The target was a DUF2059 domain-containing protein from Vibrio ichthyoenteri, possibly a single domain of the full protein. Its binding site was mostly helical, mixing nonpolar side chains with polar and acidic ones, and included an acid-rich loop.

Target sequence: MILLSTMSWLSSAQESELLEKAVKTLQVVEFADTVKFTYGYLCAENDIDSDLAELCGKMDKVPNEVYYTVVAPYFAQYVTSEEMDIVLNFWQSEEGKALNAKLNYAMETGDASALTEEDFLLSENMEPEGLTKFIDTEEIQMQVNRALLKAILAY

The binder was a 122-residue nanobody, which began as: EVQLQASGGGLVQAGGSLRLSCAASGSISGNYVVAWYRQSPGKERELVAKSFIDLTAYADSVKGRFTISNDAAKNTVDLQMNSLKPEDTAVYYCNARKSSYIPFRMFGDDVWGQGTQVTVSS

Computed backbone of the complex, before any changes:
């Protein structure tokens, strides 16, 4: 009986550790700011549906941690711990930080002129297969977007 | 890379309806912001409608008359145009911009379909 309780507890601890690593990885790639940029692209229009209007008013007030926590379970479903290491190692390197600064400038200003084809190739080459599947799997992306909308509107 | 094909244009009397369809070579409902633009002769191209997941946005000029909708089974995004007016006469284009939570995928190139002519006679 004690062994079954211990084994169950270790499984929960391993899952929690994986989710914490997913949150860290999402922080390093600035996932929350990317979501806000994507959703904000729709906010400039005059006739937007009621959910989008409320989201536009709330999304910048929601702490970034909420975005990471909501998405981490979906992210960890496709991206392995080893693949997260690849992402973390690159984006925390000096080369990755320099690239991220260009991306942040482009998101903040709308001016992407400093981004080159070489920058695109470098980013793509550092994208492990699990991350590509997470981004490209339509059903998961719809689930992620709906979960984010629900969390933002509930804030 | 996704490819787009717009269709459904034609000639219609004022007050009539048309349904435009933007067919994609792959799935676009979960990963792309899909938009309809239009361009009249001598004018700049203007936004008509956008769709992303369950979210929609429209230009004021088409409010209440046009509806953008997604058909994931056909990989199409349609524009239902009702109560058409002569000023709606234009070439209509569909566009897809990949929505991605990884920064560089957000700044990739847009994909454009060929235009379809809509002519509304008075």
């Amino acid at each position: 009986m004690i062994l079954l309780s211990t084994m169950s507890w270790l499984s929960s601890a391993q899952e929690s550790e994986l989710l914490e690593k997913a949150v860290k990885t999402l922080q390093v790639v600035e996932f929350a700011d990317t979501v806000k940029f994507t959703y904000g692209y729709l906010c400039a229009e005059n006739d937007i549906d009621s959910d989008l209007a409320e989201l536009c008013g709330k999304m910048d007030k929601v702490p970034n941690e909420v975005y990471y926590t909501v998405v981490a379970p979906y992210f960890a479903q496709y991206v392995t711990s080893e693949e997260m290491d690849i992402v973390l190692n690159f984006w925390q390197s000096e080369e990755g930080k320099a690239l991220n600064a260009k991306l942040n400038y482009a998101m903040e200003t709308g001016d992407a002129s400093a981004l080159t084809e070489e920058d695109f190739l470098l980013s793509e080459n550092m994208e492990p297969e699990g991350l590509t599947k997470f981004i490209d799997t339509e059903e998961i992306q719809m689930q992620v977007n709906r979960a984010l909308l629900k969390a933002i509107l509930a804030y | 890379e996704v490819q787009l094909q717009a269709s459904g244009g034609g000639l219609v009397q004022a007050g009539g309806s048309l349904r435009l369809s933007c067919a994609a070579s792959g799935s676009i409902s979960g990963n792309y912001v899909v938009a309809w633009y239009r361009q009249s002769p001598g004018k700049e191209r203007e936004l008509v409608a956008k769709s992303f997941i369950d979210l929609t946005a429209y230009a004021d000029s088409v409010k209440g008359r046009f509806t953008i909708s997604n058909d994931a089974a056909k990989n199409t995004v349609d524009l239902q145009m009702n109560s058409l007016k002569p000023e709606d006469t234009a070439v209509y284009y569909c566009n897809a911009r990949k929505s991605s939570y990884i920064p560089f995928r957000m700044f990739g190139d847009d994909v454009w379909g060929q235009g379809t002519q809509v002519t509304v006679s008075s």

Residues are numbered sequentially along each chain, without an antibody numbering scheme. All structures and binding outcomes described here were computed, and none was measured.

At the start, the binder's CDR1 hydrogen-bonded to target E138, while CDR2 lay against target Y41 and L42 and reached the acidic loop. CDR3 spread across several helices, from target F31 and F37 to W91 and I135. Each step made one change to the running best, initially this starting design.

## Step 1: Y101K

Y101K, in CDR3, ranked worse than the starting design and was dropped. The tyrosine had rested against target F31, V35, Q141 and V144 and hydrogen-bonded to N145. Lysine kept the F31, V35 and N145 contacts and formed a hydrogen bond to Q141, but no longer packed against Q141 or V144. A slender, charged chain probably filled this partly nonpolar surface less well than a ring.

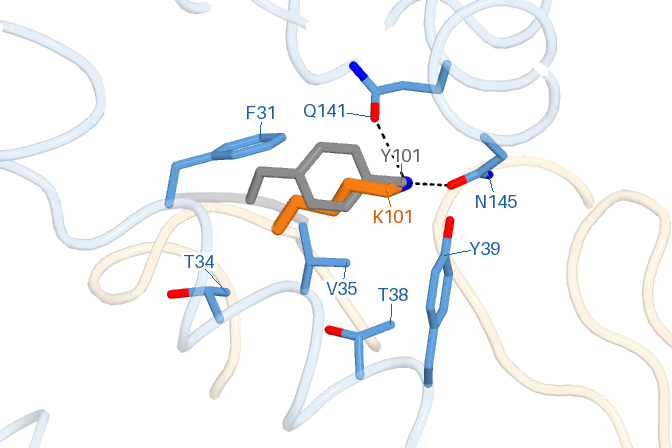
Y101K near target F31, V35, Q141 and N145, with the old side chain gray, the new one orange and target residues blue. Here and below, any dashes link polar atoms that lie close in one sampled model; only those that persist from model to model count as bonds in the text.

## Step 2: R105D

The CDR3 change R105D left predicted binding about the same and was not kept. Arginine had formed salt bridges with target E127 and D136 and leaned on I135, whereas aspartate only grazed I135. Reversing a charge beside acidic residues would ordinarily be costly. New contacts elsewhere, including a hydrogen bond from the binder's G30 backbone to target N145, may have compensated.

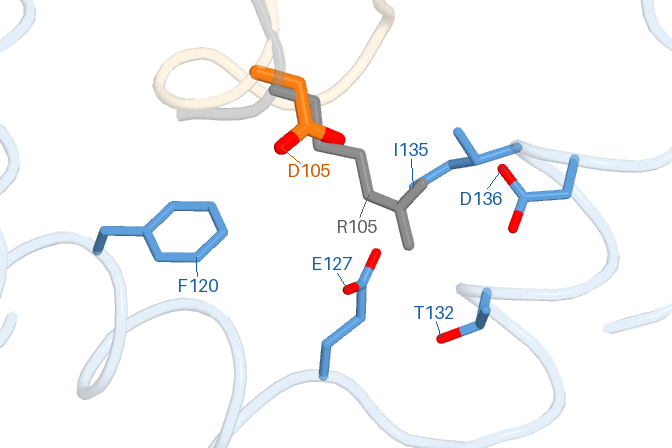
R105D beside target E127, I135 and D136.

## Step 3: G108E

With G108E, also in CDR3, the design ranked about level, so the running best stood. Glycine had only brushed target F120, and glutamate found no lasting partner. The position seemed to lie at the margin of the interface.

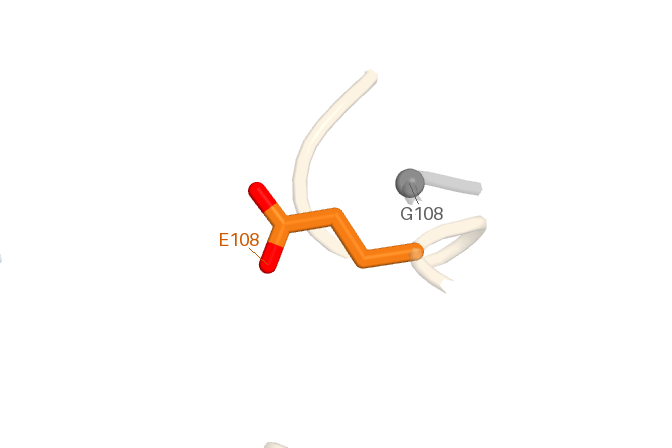
G108E, with no target residue close enough to be drawn.

## Step 4: I102F

I102F was predicted to strengthen binding greatly and became the running best. In CDR3, isoleucine had touched target L131 and I135. Phenylalanine retained both, reached V29 as well, and hydrogen-bonded through its backbone to T34. The larger ring probably filled more of the hydrophobic space between these helices, burying surface that isoleucine could not reach.

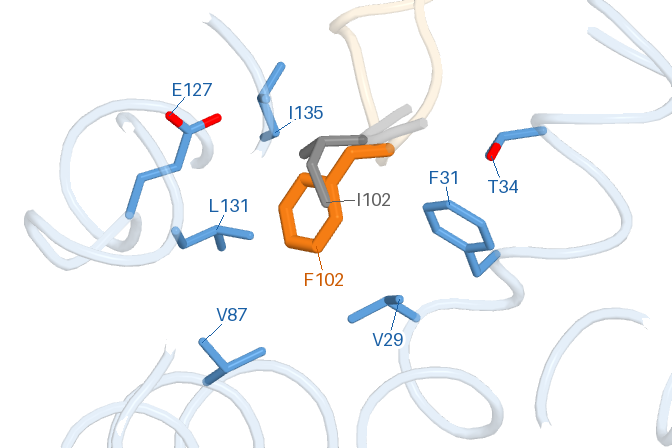
I102F among target V29, F31, T34, L131 and I135.

## Step 5: P103Q

P103Q made a poorer predicted binder and was discarded. The CDR3 proline had lain against target V29, W91 and L103, with a backbone hydrogen bond to S123. Glutamine preserved the packing but lost that bond and formed none of its own. Nearby, binder Y101 lost contact with target Q141 and V144. The loop may have given up proline's rigidity without gaining a polar partner in return.

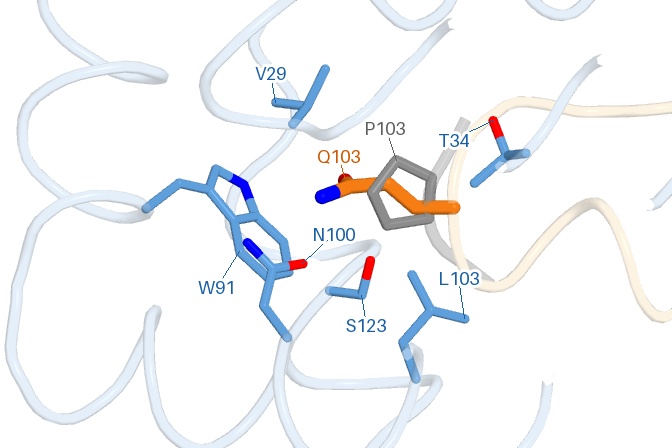
P103Q near target V29, W91, L103 and S123.

## Step 6: N31K

The CDR1 change N31K ranked better and was carried forward. Asparagine had skimmed target E138, Q141 and N145, while lysine made only marginal contact with D136. The binder's pose shifted, and its S29 regained a hydrogen bond to target E138 that had been lost in step 4. A positive charge may have suited these acidic surroundings, but the lysine's own contacts did not explain the gain.

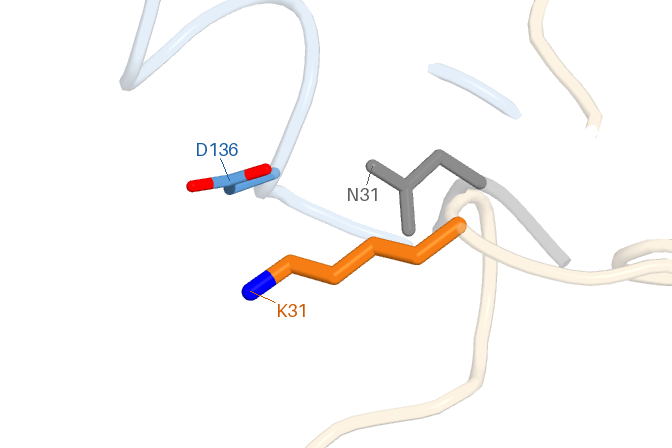
N31K near target D136, with the old binder laid onto the new pose.

## Step 7: P103K

Predicted binding was stronger with P103K, which joined the running best. Proline now sat against target V29, T34 and L103. Lysine lay along E30, L103 and M107, formed a salt bridge with E30, and hydrogen-bonded to N100 and N104. Its two parts apparently matched the site, the hydrocarbon stem covering nonpolar surface while the charged tip reached an acid and neighbouring amides.

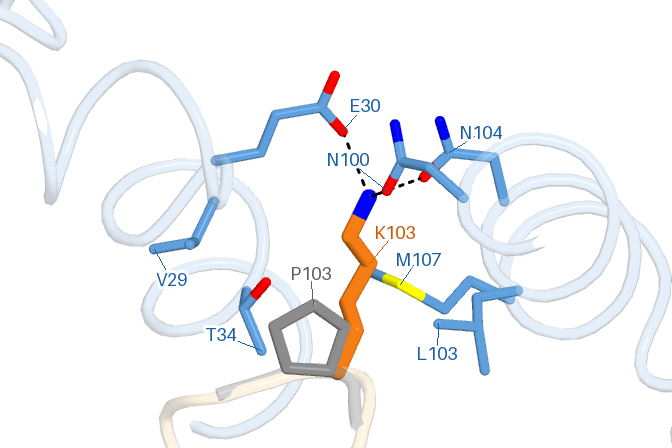
P103K among target E30, N100, L103, N104 and M107.

## Step 8: K103T

K103T ranked far worse, and the lysine was retained. Threonine still touched target L103 and M107 and picked up T34, but the E30 salt bridge and the hydrogen bonds to N100 and N104 disappeared. Short and uncharged, it probably could neither reach nor satisfy that polar cluster.

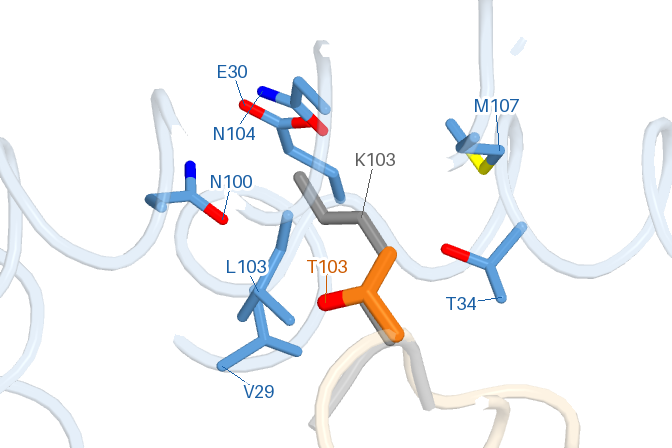
K103T near target E30, T34, N100, L103, N104 and M107.

## Step 9: F102M

F102M was expected to be a weaker binder and was set aside. By this stage the phenylalanine was enclosed by target L26, V29, F31, F75, L131, F134 and I135. Methionine kept most of these neighbours but lost L26 and L131. Together with the earlier isoleucine, this suggested that hydrophobicity alone was insufficient and that a broad, rigid ring better fitted a pocket lined with aromatic and aliphatic groups.

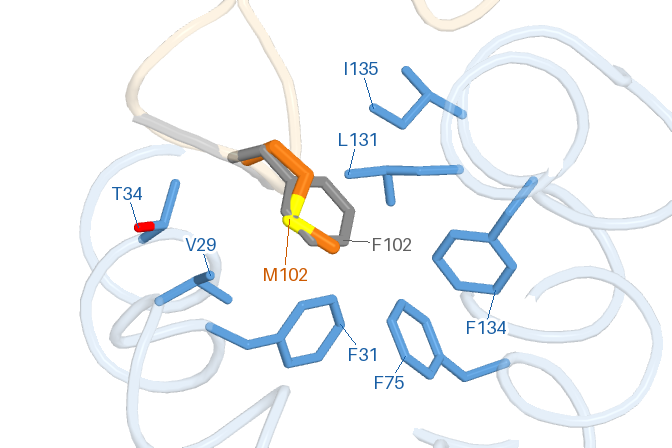
F102M among target V29, F31, F75, L131, F134 and I135.

## Step 10: A59V

A59V, in CDR2, made no clear difference to predicted binding and was not adopted. Alanine had lightly touched target I48, and valine settled against D47. A small nonpolar group beside an acidic loop residue presumably had little to gain.

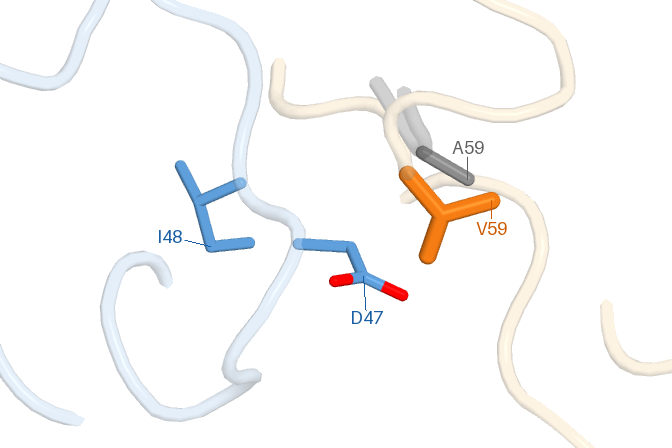
A59V beside target D47 and I48.

## Step 11: T56L

The design carrying T56L ranked much like the running best, which stayed in place. This CDR2 threonine had faint contact with target S50 and L52, and leucine merely brushed L52, so the added bulk found little to cover. Binder K63 lost its salt bridge to target D49 without evident cost.

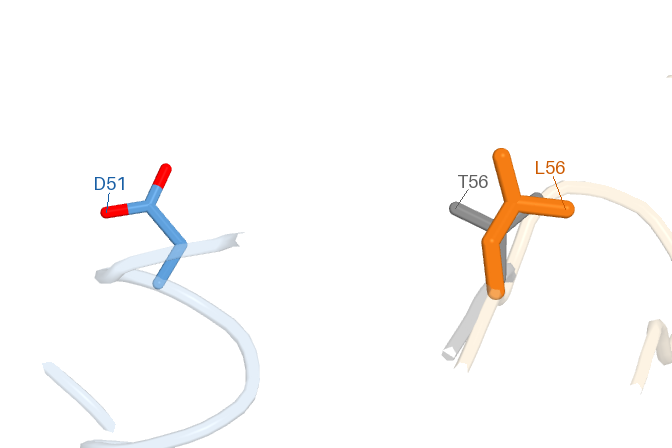
T56L near target D51.

## Step 12: Y58T

Predicted binding was essentially unchanged by Y58T, and the change was left out. The CDR2 tyrosine had only skirted target I48, D49 and S50, and threonine was similarly loose against D47 and I48. The ring seemed to contribute little in this pose.

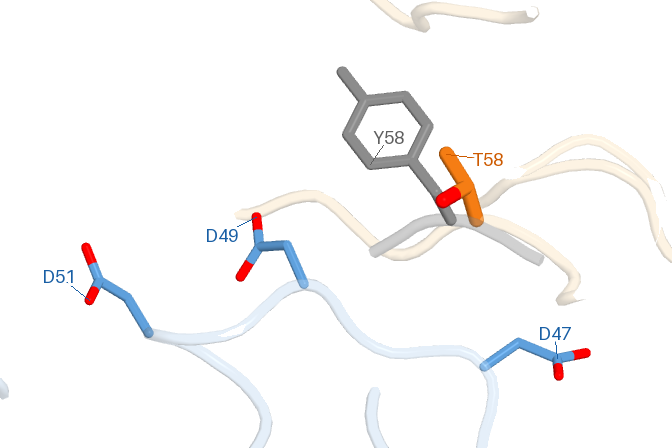
Y58T beside target D47, D49 and D51.

## Step 13: K103Y

K103Y was predicted to weaken binding sharply and was rejected. Tyrosine lay against target E30, L103 and M107 as lysine had, extended the packing to V29, W91 and N100, and still hydrogen-bonded to N100. It lost the E30 salt bridge and the bond to N104. Since glutamine, threonine and tyrosine all fell short here, lysine's advantage probably came from combining reach with positive charge.

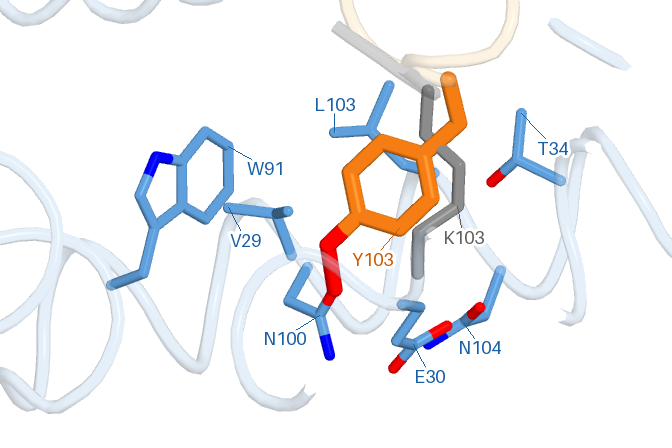
K103Y among target V29, E30, W91, N100, L103 and N104.

## Step 14: R105Y

R105Y ranked worse, so arginine stayed. Tyrosine kept contact with target I135 and hydrogen-bonded to E127, but gave up the salt bridges to E127 and D136. Aspartate had lost those same bridges without penalty in step 2, so charge alone could not account for both results. The bridges may have mattered more in the later pose, or the ring may have fitted awkwardly.

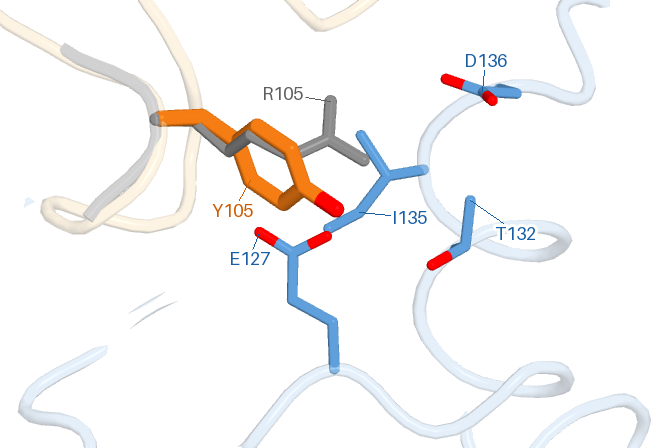
R105Y beside target E127, I135 and D136.

## Step 15: Y58E

Y58E neither strengthened nor weakened predicted binding appreciably and was not taken forward. In place of tyrosine's light contact with target I48, D49 and S50, glutamate grazed D47 and I48. Binder K63 again lost its salt bridge to target D49. Tolerance of an acid beside this acidic loop suggested, as threonine had, that the position was only loosely engaged.

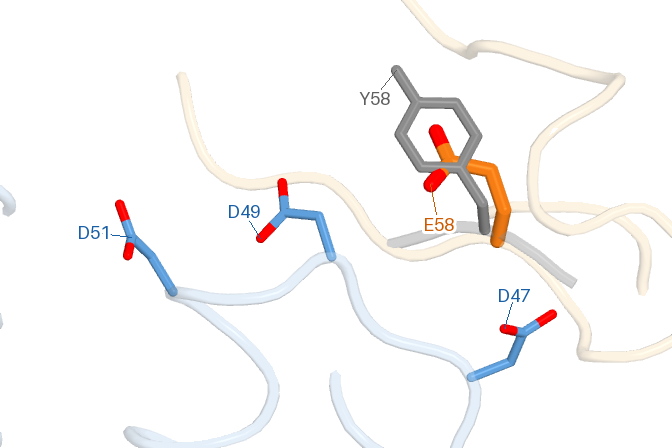
Y58E beside target D47, D49 and D51.

## The final design and its site

The overall best design was N31K/I102F/P103K. It ranked far better than the start, and its interface was predicted with confidence.

Final sequence: EVQLQASGGGLVQAGGSLRLSCAASGSISGKYVVAWYRQSPGKERELVAKSFIDLTAYADSVKGRFTISNDAAKNTVDLQMNSLKPEDTAVYYCNARKSSYFKFRMFGDDVWGQGTQVTVSS

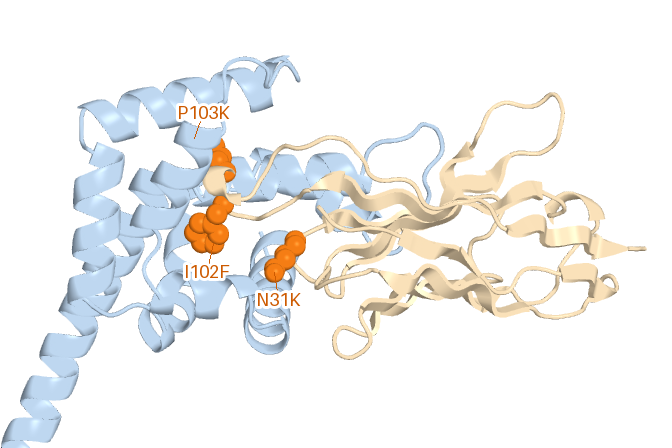
The final complex, with the target pale blue, the binder pale orange and side chains that differ from the start shown as orange spheres.

The predictions favored a binder anchored by adjacent CDR3 residues of distinct chemistry. Binder position 101 preferred tyrosine to lysine against target F31, V35 and N145. Position 102 did best with phenylalanine in the hydrophobic pocket around target V29, F75, L131 and I135. Position 103 called for a long, positively charged side chain reaching target E30, N100 and N104. Lysine at binder position 31 and arginine at 105 were also favored, for less certain reasons. Binder F52, L55, F104 and F107 supplied further nonpolar contacts but were never varied, while the changes tried at 56, 58, 59 and 108 mattered little.

The predictions argued against replacing the ring at 101 with lysine or the ring at 102 with an aliphatic chain, against tyrosine at 105, and above all against trading the lysine at 103 for a neutral side chain, whether small or bulky.